# Tuning a nanobody against pectinesterase

The starting design was a 118-residue nanobody with no reliably modelled position on its target, a pectinesterase from a flowering plant (Pentapetalae). All structures and binding effects here were computed rather than measured, and they may be mistaken.

Target sequence: MRPAVAAMIQGDKSVFHRCGFFGLQDTLWDEQGRHYFRSCSIKGAVDFIFGAGQSLYEGCTISVVARALKGLPGYITAQGRSHAQDTNGFVFKNCNIVGNGKTFLGRPWRDYARFVFYNTSMSSVVVPQGWDAWFSTGHEDRLTFAEHNCRGVGSNTARRVKWVKKLSERNLNYLTSISFIDDDGWMNKLPFNL

Starting nanobody: EVQLVESGGGLVQPGGSLRLSCAASDYTFSIDYMGWYRQAPGKGREFVAAISKSGDPNYADSVKGRFTISRDNSKNTVYLQMNSLRAEDTAVYYCAALVSDGPPRDYWGQGTQVTVSS

Each candidate was made from the best design so far, called the parent, and compared with it. Residues are numbered sequentially along each chain, not by an antibody scheme, and every change was in the nanobody.

## Y33W

The first candidate enlarged Tyr33 in CDR1, which had no assignable contacts, to tryptophan. Predicted affinity fell. The nanobody's placement remained uncertain, leaving no structural explanation.

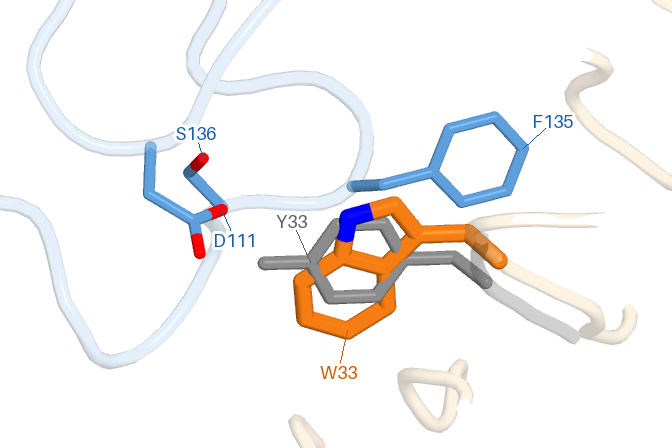
Y33W, with the old side chain in gray, the new one in orange, and target Asp111, Phe135 and Ser136 in blue. Dashes in these pictures mark polar contacts in a single prediction; only those that persist from model to model count as bonds in the text.

## L98G

This change removed the side chain of Leu98 in CDR3, whose partners were likewise unknown. It was computed to be unfavorable, and no dependable binding mode emerged.

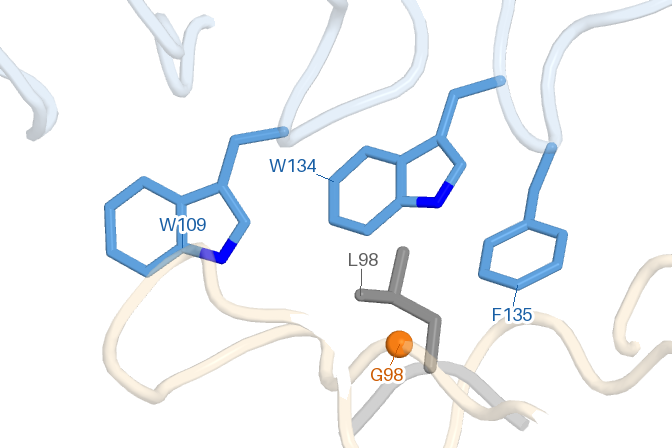
L98G with target Trp109, Trp134 and Phe135.

## Y33K + D56Y + A96Y

Still on the unplaced starting design, Tyr33 became lysine, while Asp56 in CDR2 and Ala96 in CDR3 became tyrosines. The result was a predicted loss, which the unsettled model could not trace to any one change.

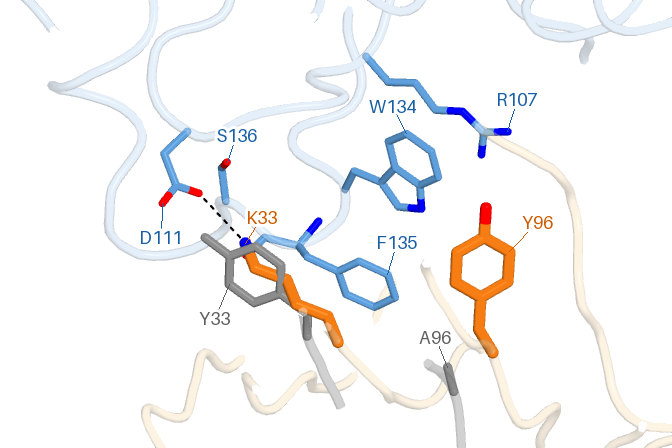
Y33K + A96Y with target Arg107, Asp111, Trp134 and Phe135.

## A97I + G102I + D106S

Three CDR3 residues without defined partners changed: Ala97 and Gly102 to isoleucine, and Asp106 to serine. This more hydrophobic loop was predicted to be deleterious. The complex stayed too uncertain to interpret.

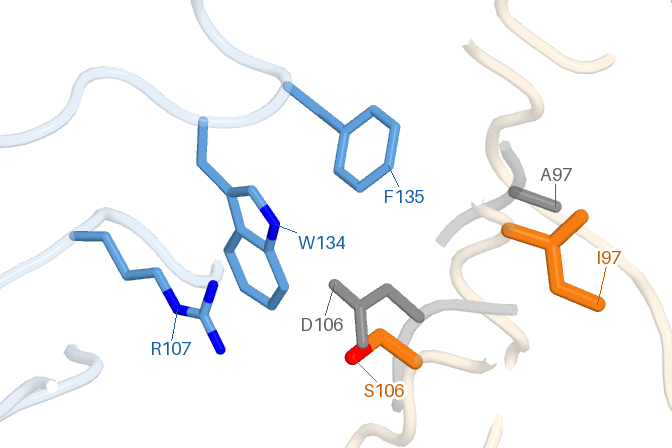
A97I + D106S with target Arg107, Trp134 and Phe135.

## P103G

Pro103 in CDR3, also without defined partners, became glycine. Predicted affinity rose sharply, and this candidate became the parent.

The nanobody now took a well-defined position. Its Leu98 and Asp106 lay against target Trp134 and Phe135, Ser100 hydrogen-bonded to target Trp109 and Arg110, and Asp32 formed a salt bridge with that arginine. Gly103 itself only grazed target Asp26, Phe50 and Trp109. Glycine allows backbone angles that proline forbids, so it probably helped by letting neighboring residues settle.

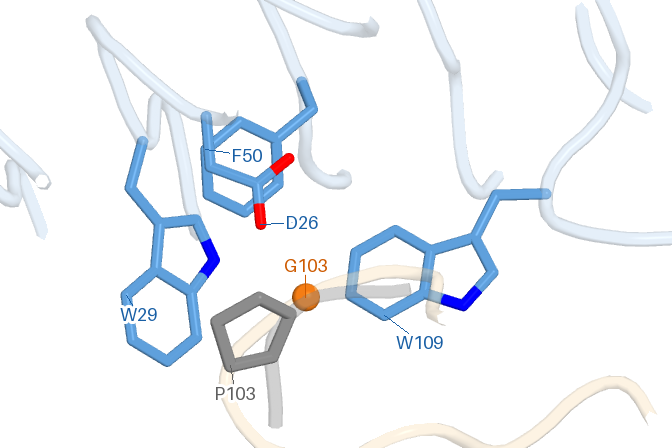
P103G with target Asp26, Trp29, Phe50 and Trp109.

## L98I

Leu98, resting on target Trp134 and Phe135, became its isomer isoleucine. A large predicted loss followed. Ile98 kept both partners, but the nanobody's Ser100 lost its hold on target Trp109. Branching closer to the backbone may have shifted the loop, suggesting that shape mattered as well as hydrophobicity.

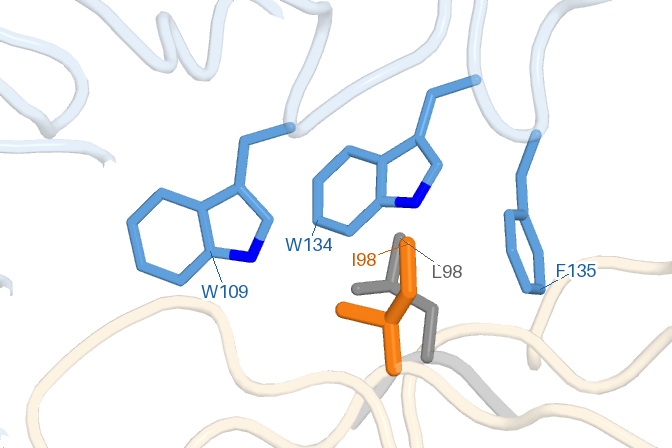
L98I with target Trp109, Trp134 and Phe135.

## S100K

Lysine replaced Ser100, the CDR3 residue hydrogen-bonded to target Trp109 and Arg110. This was computed to be strongly unfavorable. Lys100 touched Trp109 and bonded to its backbone, but the bond to Arg110 disappeared, as did the salt bridge from the nanobody's Asp32. A long, positive side chain plausibly fitted poorly beside the target's arginine.

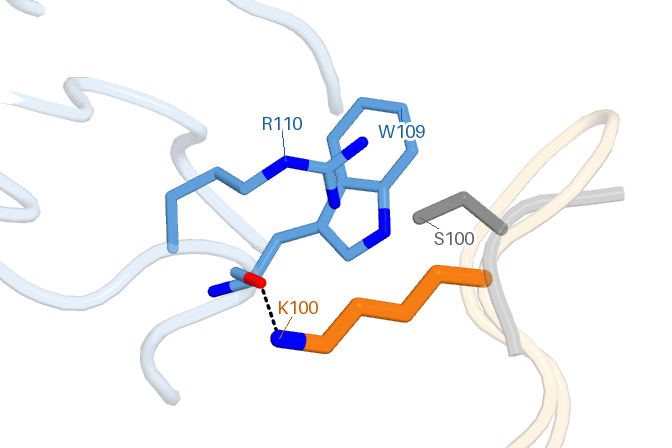
S100K with target Trp109 and Arg110.

## A96V + G102V + P104I

Valines replaced Ala96, which contacted target Phe135, and Gly102, which brushed target Trp29 and Phe50. Isoleucine replaced Pro104, a CDR3 residue nestled against target Asp47, Phe50, Trp109 and Trp134. Predicted affinity fell steeply.

Ile104 kept those partners and added a backbone hydrogen bond to target Asp26. Elsewhere, however, the nanobody's Tyr33, Asp56 and Asn58 lost polar links to target Asp111, Arg142 and Thr137, respectively. The combined bulk may have displaced the other loops.

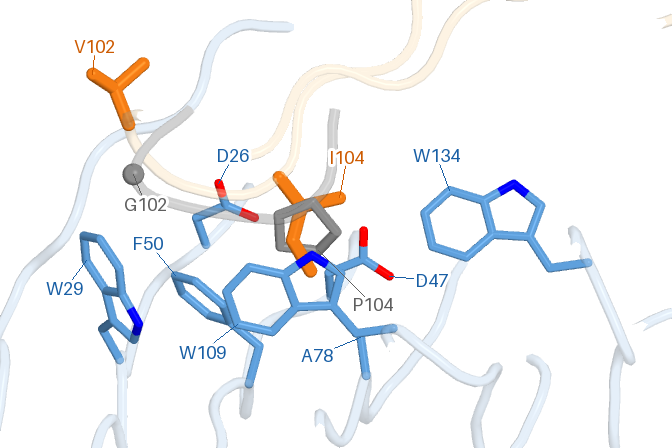
G102V + P104I with target Asp26, Trp29, Asp47, Phe50, Trp109 and Trp134.

## D106T

Asp106, lying against target Trp134 and Phe135, became threonine. The change was predicted to be neutral and was not kept. Thr106 retained only Phe135.

The nanobody lost its Asp32 salt bridge and the Ser100 contacts with target Trp109. In exchange, Leu98 reached that tryptophan, and the backbones of Val99 and Ser100 bonded to target Trp109 and Arg110. These alternative contacts may have offset the losses.

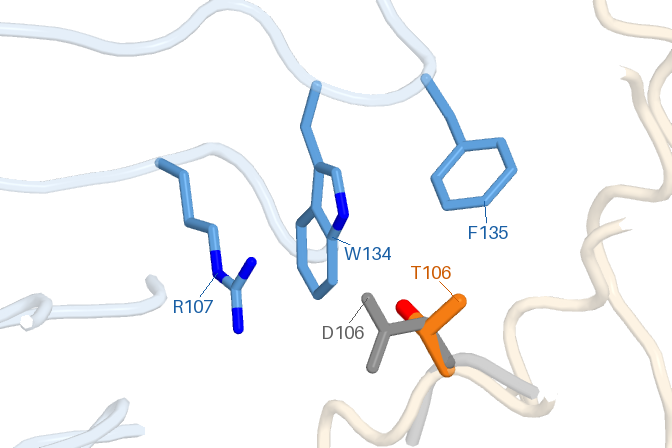
D106T with target Arg107, Trp134 and Phe135.

## S30D + Y33A + S100G

Ser30 in CDR1, which had no lasting contact, became aspartate. Tyr33, which bonded to target Asp111 and touched Phe135, shrank to alanine, and Ser100, the partner of target Trp109 and Arg110, became glycine. The combination gave a predicted loss.

Ala33 still met Phe135 but offered Asp111 no hydrogen bond, and Gly100 made only a backbone bond to Arg110. Removing two hydroxyl groups was a plausible cost, though neither was tested alone.

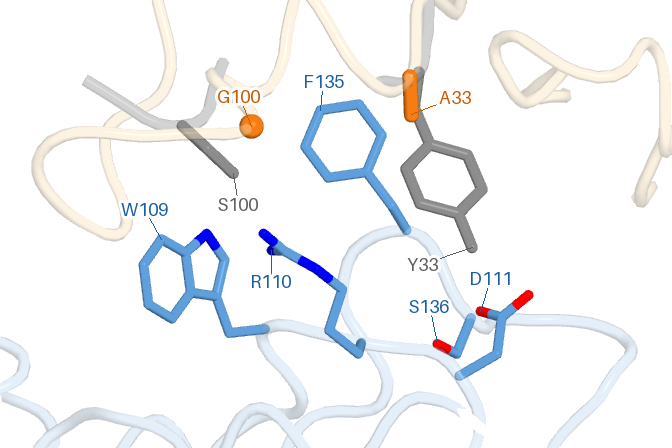
Y33A + S100G with target Trp109, Arg110, Asp111 and Phe135.

## N58R + S100F + G102P

Asn58 in CDR2 bonded to the target backbone at Phe135 and Thr137 and leaned on His139. It became arginine, while Ser100, beside target Trp109 and Arg110, became phenylalanine and the lightly engaged Gly102 became proline. The set was predicted to be highly deleterious.

The nanobody no longer had a reliable placement. Bulky replacements for two small hydrogen-bonding residues, a stiffer loop, or both could have been responsible.

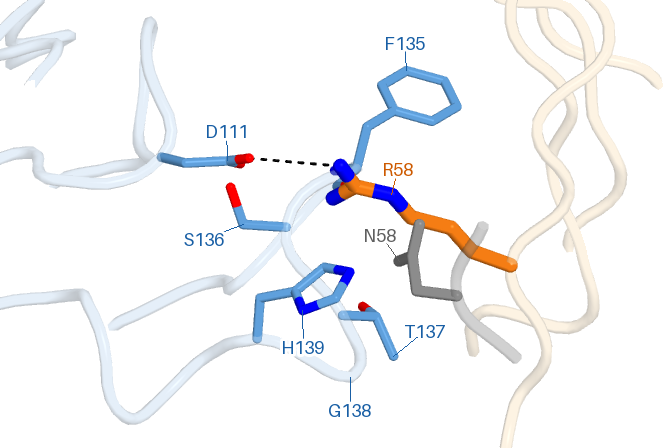
N58R with target Asp111, Phe135, Thr137 and His139.

## Y33K + K53D + D101E

Tyr33, the partner of target Asp111 and Phe135, became lysine. Lys53 in CDR2 and Asp101 in CDR3, neither in steady contact, became aspartate and glutamate. The outcome was a large predicted gain, and all three joined P103G in the new parent.

Lys33 formed a salt bridge with target Asp111, bonded to the backbone of Phe135 and still lay against that residue. Asp53 and Glu101 remained unengaged. Lysine was therefore the likeliest contributor, but no candidate isolated it, and the earlier set containing Y33K had been unfavorable on the starting design.

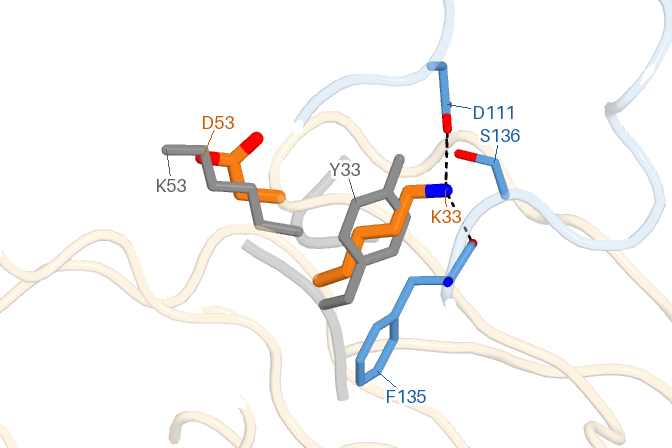
Y33K + K53D with target Asp111, Phe135 and Ser136.

## P104K

Pro104, which in this parent sat against target Trp109 and Trp134, became lysine. Predicted affinity dropped sharply. Lys104 found no stable partner, and the nanobody's Lys33 stopped packing against target Phe135. Since the set containing Ile104 had also fared badly, proline's compact ring may have supplied both fit and loop shape.

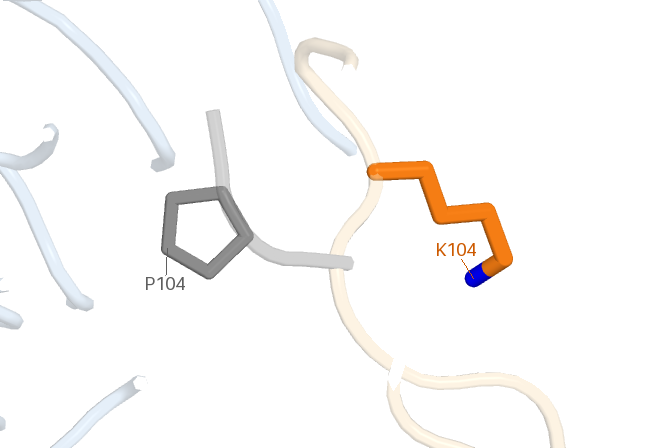
P104K, with the old binder overlaid on the new pose and no target residue near enough to draw.

## G103P

Gly103, in glancing contact with target Asp26, Phe50 and Trp109, reverted to proline. The reversal was computed to be unfavorable, even though Pro103 pressed more fully against target Asp26, Trp29 and Phe50. This supported the idea that backbone freedom here was worth more than added contact.

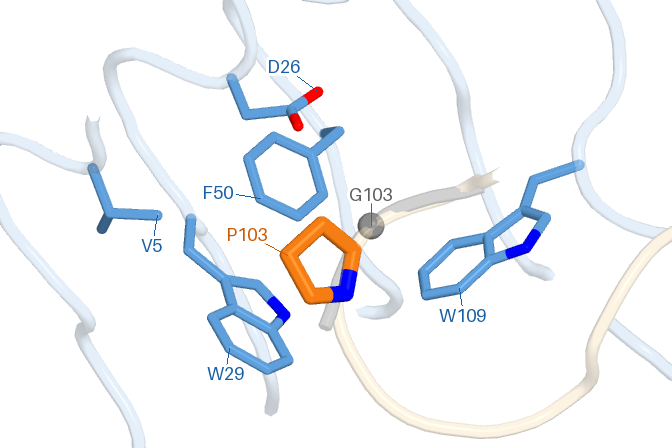
G103P with target Asp26, Trp29, Phe50 and Trp109.

## P57K + A96G + G102L

Pro57 in CDR2, whose backbone bonded to target His139, became lysine. Ala96, against target Phe135, became glycine, and Gly102, skimming target Trp29, Phe50 and Trp109, became leucine. Together they produced a predicted loss.

The backbone bond survived, and Leu102 made only faint contacts. Gly96 scarcely reached Phe135, and the nanobody's framework Tyr37 no longer packed against it, so poorer coverage of that ring may have contributed.

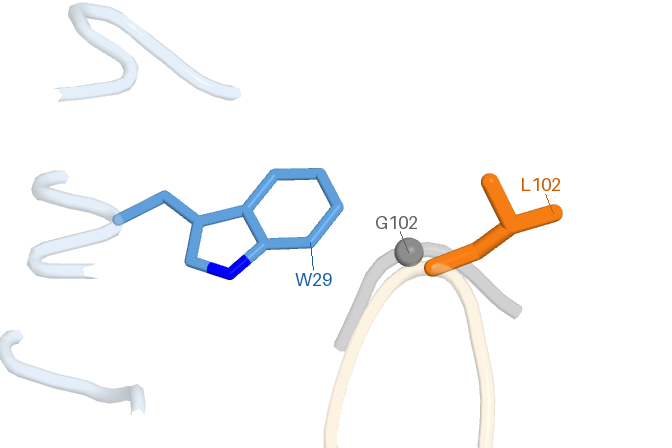
G102L with target Trp29.

## P57Y + G102N + R105L

Pro57, beside target His139, became tyrosine, and the loosely engaged Gly102 became asparagine. Leucine replaced Arg105 in CDR3, which touched target Pro3 and formed a salt bridge with Asp26. Predicted affinity declined. Tyr57 kept the backbone bond and Leu105 still met Pro3, leaving the missing charge pair as one plausible cause.

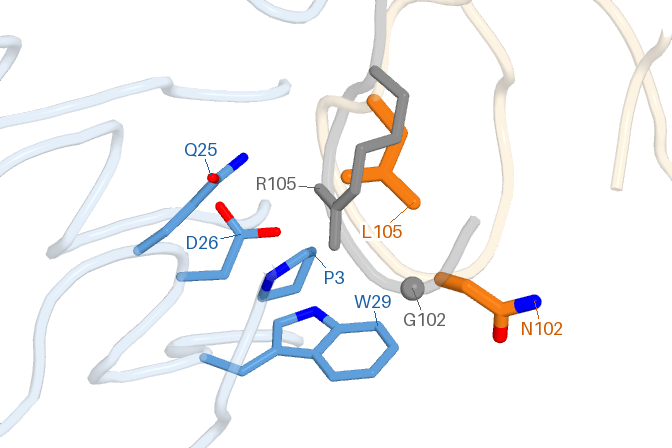
G102N + R105L with target Pro3, Gln25, Asp26 and Trp29.

## D56E + A97Y + G103H

Asp56, paired with target Arg142 but close to the like-charged Asp111, became glutamate. Ala97, just reaching target Phe135, became tyrosine, and Gly103, grazing target Asp26, Phe50 and Trp109, became histidine. This candidate was computed to be unfavorable.

Glu56 kept both charged neighbors, Tyr97 gained little, and His103 added a hydrogen bond to target Asp26. The contacts did not clearly explain the loss, although giving up glycine's flexibility would be consistent with G103P.

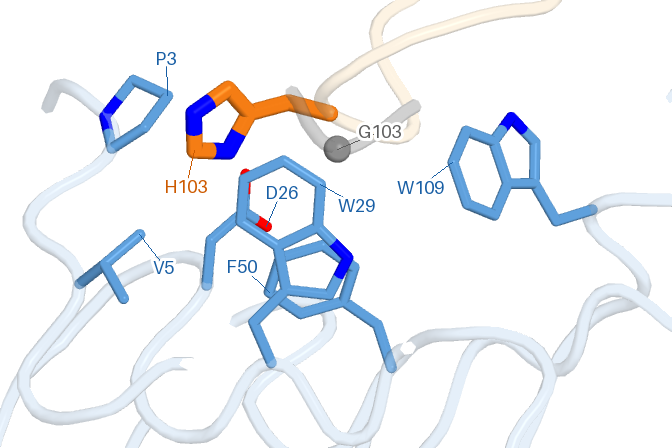
G103H with target Pro3, Asp26, Trp29, Phe50 and Trp109.

## L98E

Glutamate replaced Leu98 against target Trp134 and Phe135. The predicted loss was large. Glu98 kept only Phe135, and the nanobody's framework Tyr37 and Phe47 both lost their packing against that ring. A carboxylate probably suited this aromatic patch poorly, since burying a charge strips it of water.

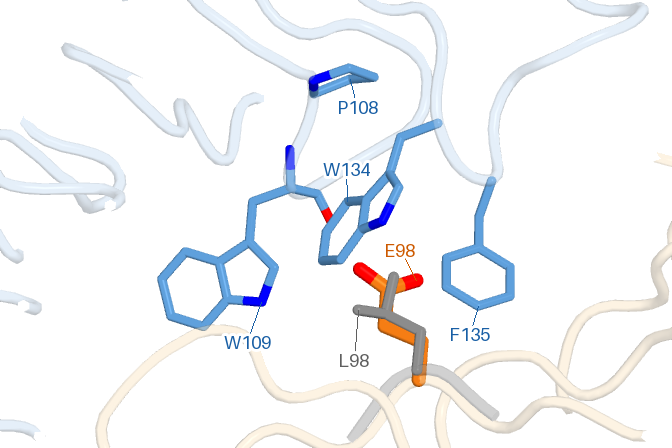
L98E with target Pro108, Trp109, Trp134 and Phe135.

## The resulting design: Y33K + K53D + D101E + P103G

The best design carried these four changes, with a confidently modelled interface and a large predicted gain over the start.

Final nanobody: EVQLVESGGGLVQPGGSLRLSCAASDYTFSIDKMGWYRQAPGKGREFVAAISDSGDPNYADSVKGRFTISRDNSKNTVYLQMNSLRAEDTAVYYCAALVSEGGPRDYWGQGTQVTVSS

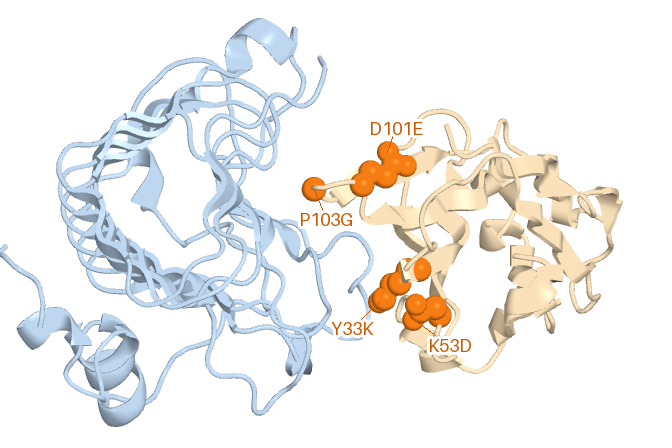
The whole final complex, with the target in pale blue, the binder in pale orange and side chains that differ from the start as orange spheres.

## What this target wants from a binder

The predictions favored close coverage of target Trp109, Trp134 and Phe135. The nanobody's Leu98 and Pro104 were central, supported by Tyr37, Phe47, Ala96 and Asp106, the last of which tolerated threonine. Glycine at 103 was preferred, probably because it let CDR3 fit this aromatic surface.

Around that patch, the favored design matched charges: Lys33 with target Asp111, Asp32 with target Arg110, Asp56 with target Arg142, and Arg105 with target Asp26. Its small polar Asn58 and Ser100 supplied hydrogen bonds. Most of these roles were inferred from modelled contacts or grouped changes, so their individual worth remained uncertain.

The predictions argued against isoleucine, glycine or glutamate at nanobody position 98, lysine at 100 or 104, and proline at 103. Every set that replaced Gly102 also lost ground, though that change was never isolated. Overall, they favored keeping the CDR3 glycines and a snug aromatic fit over adding bulk for extra contacts.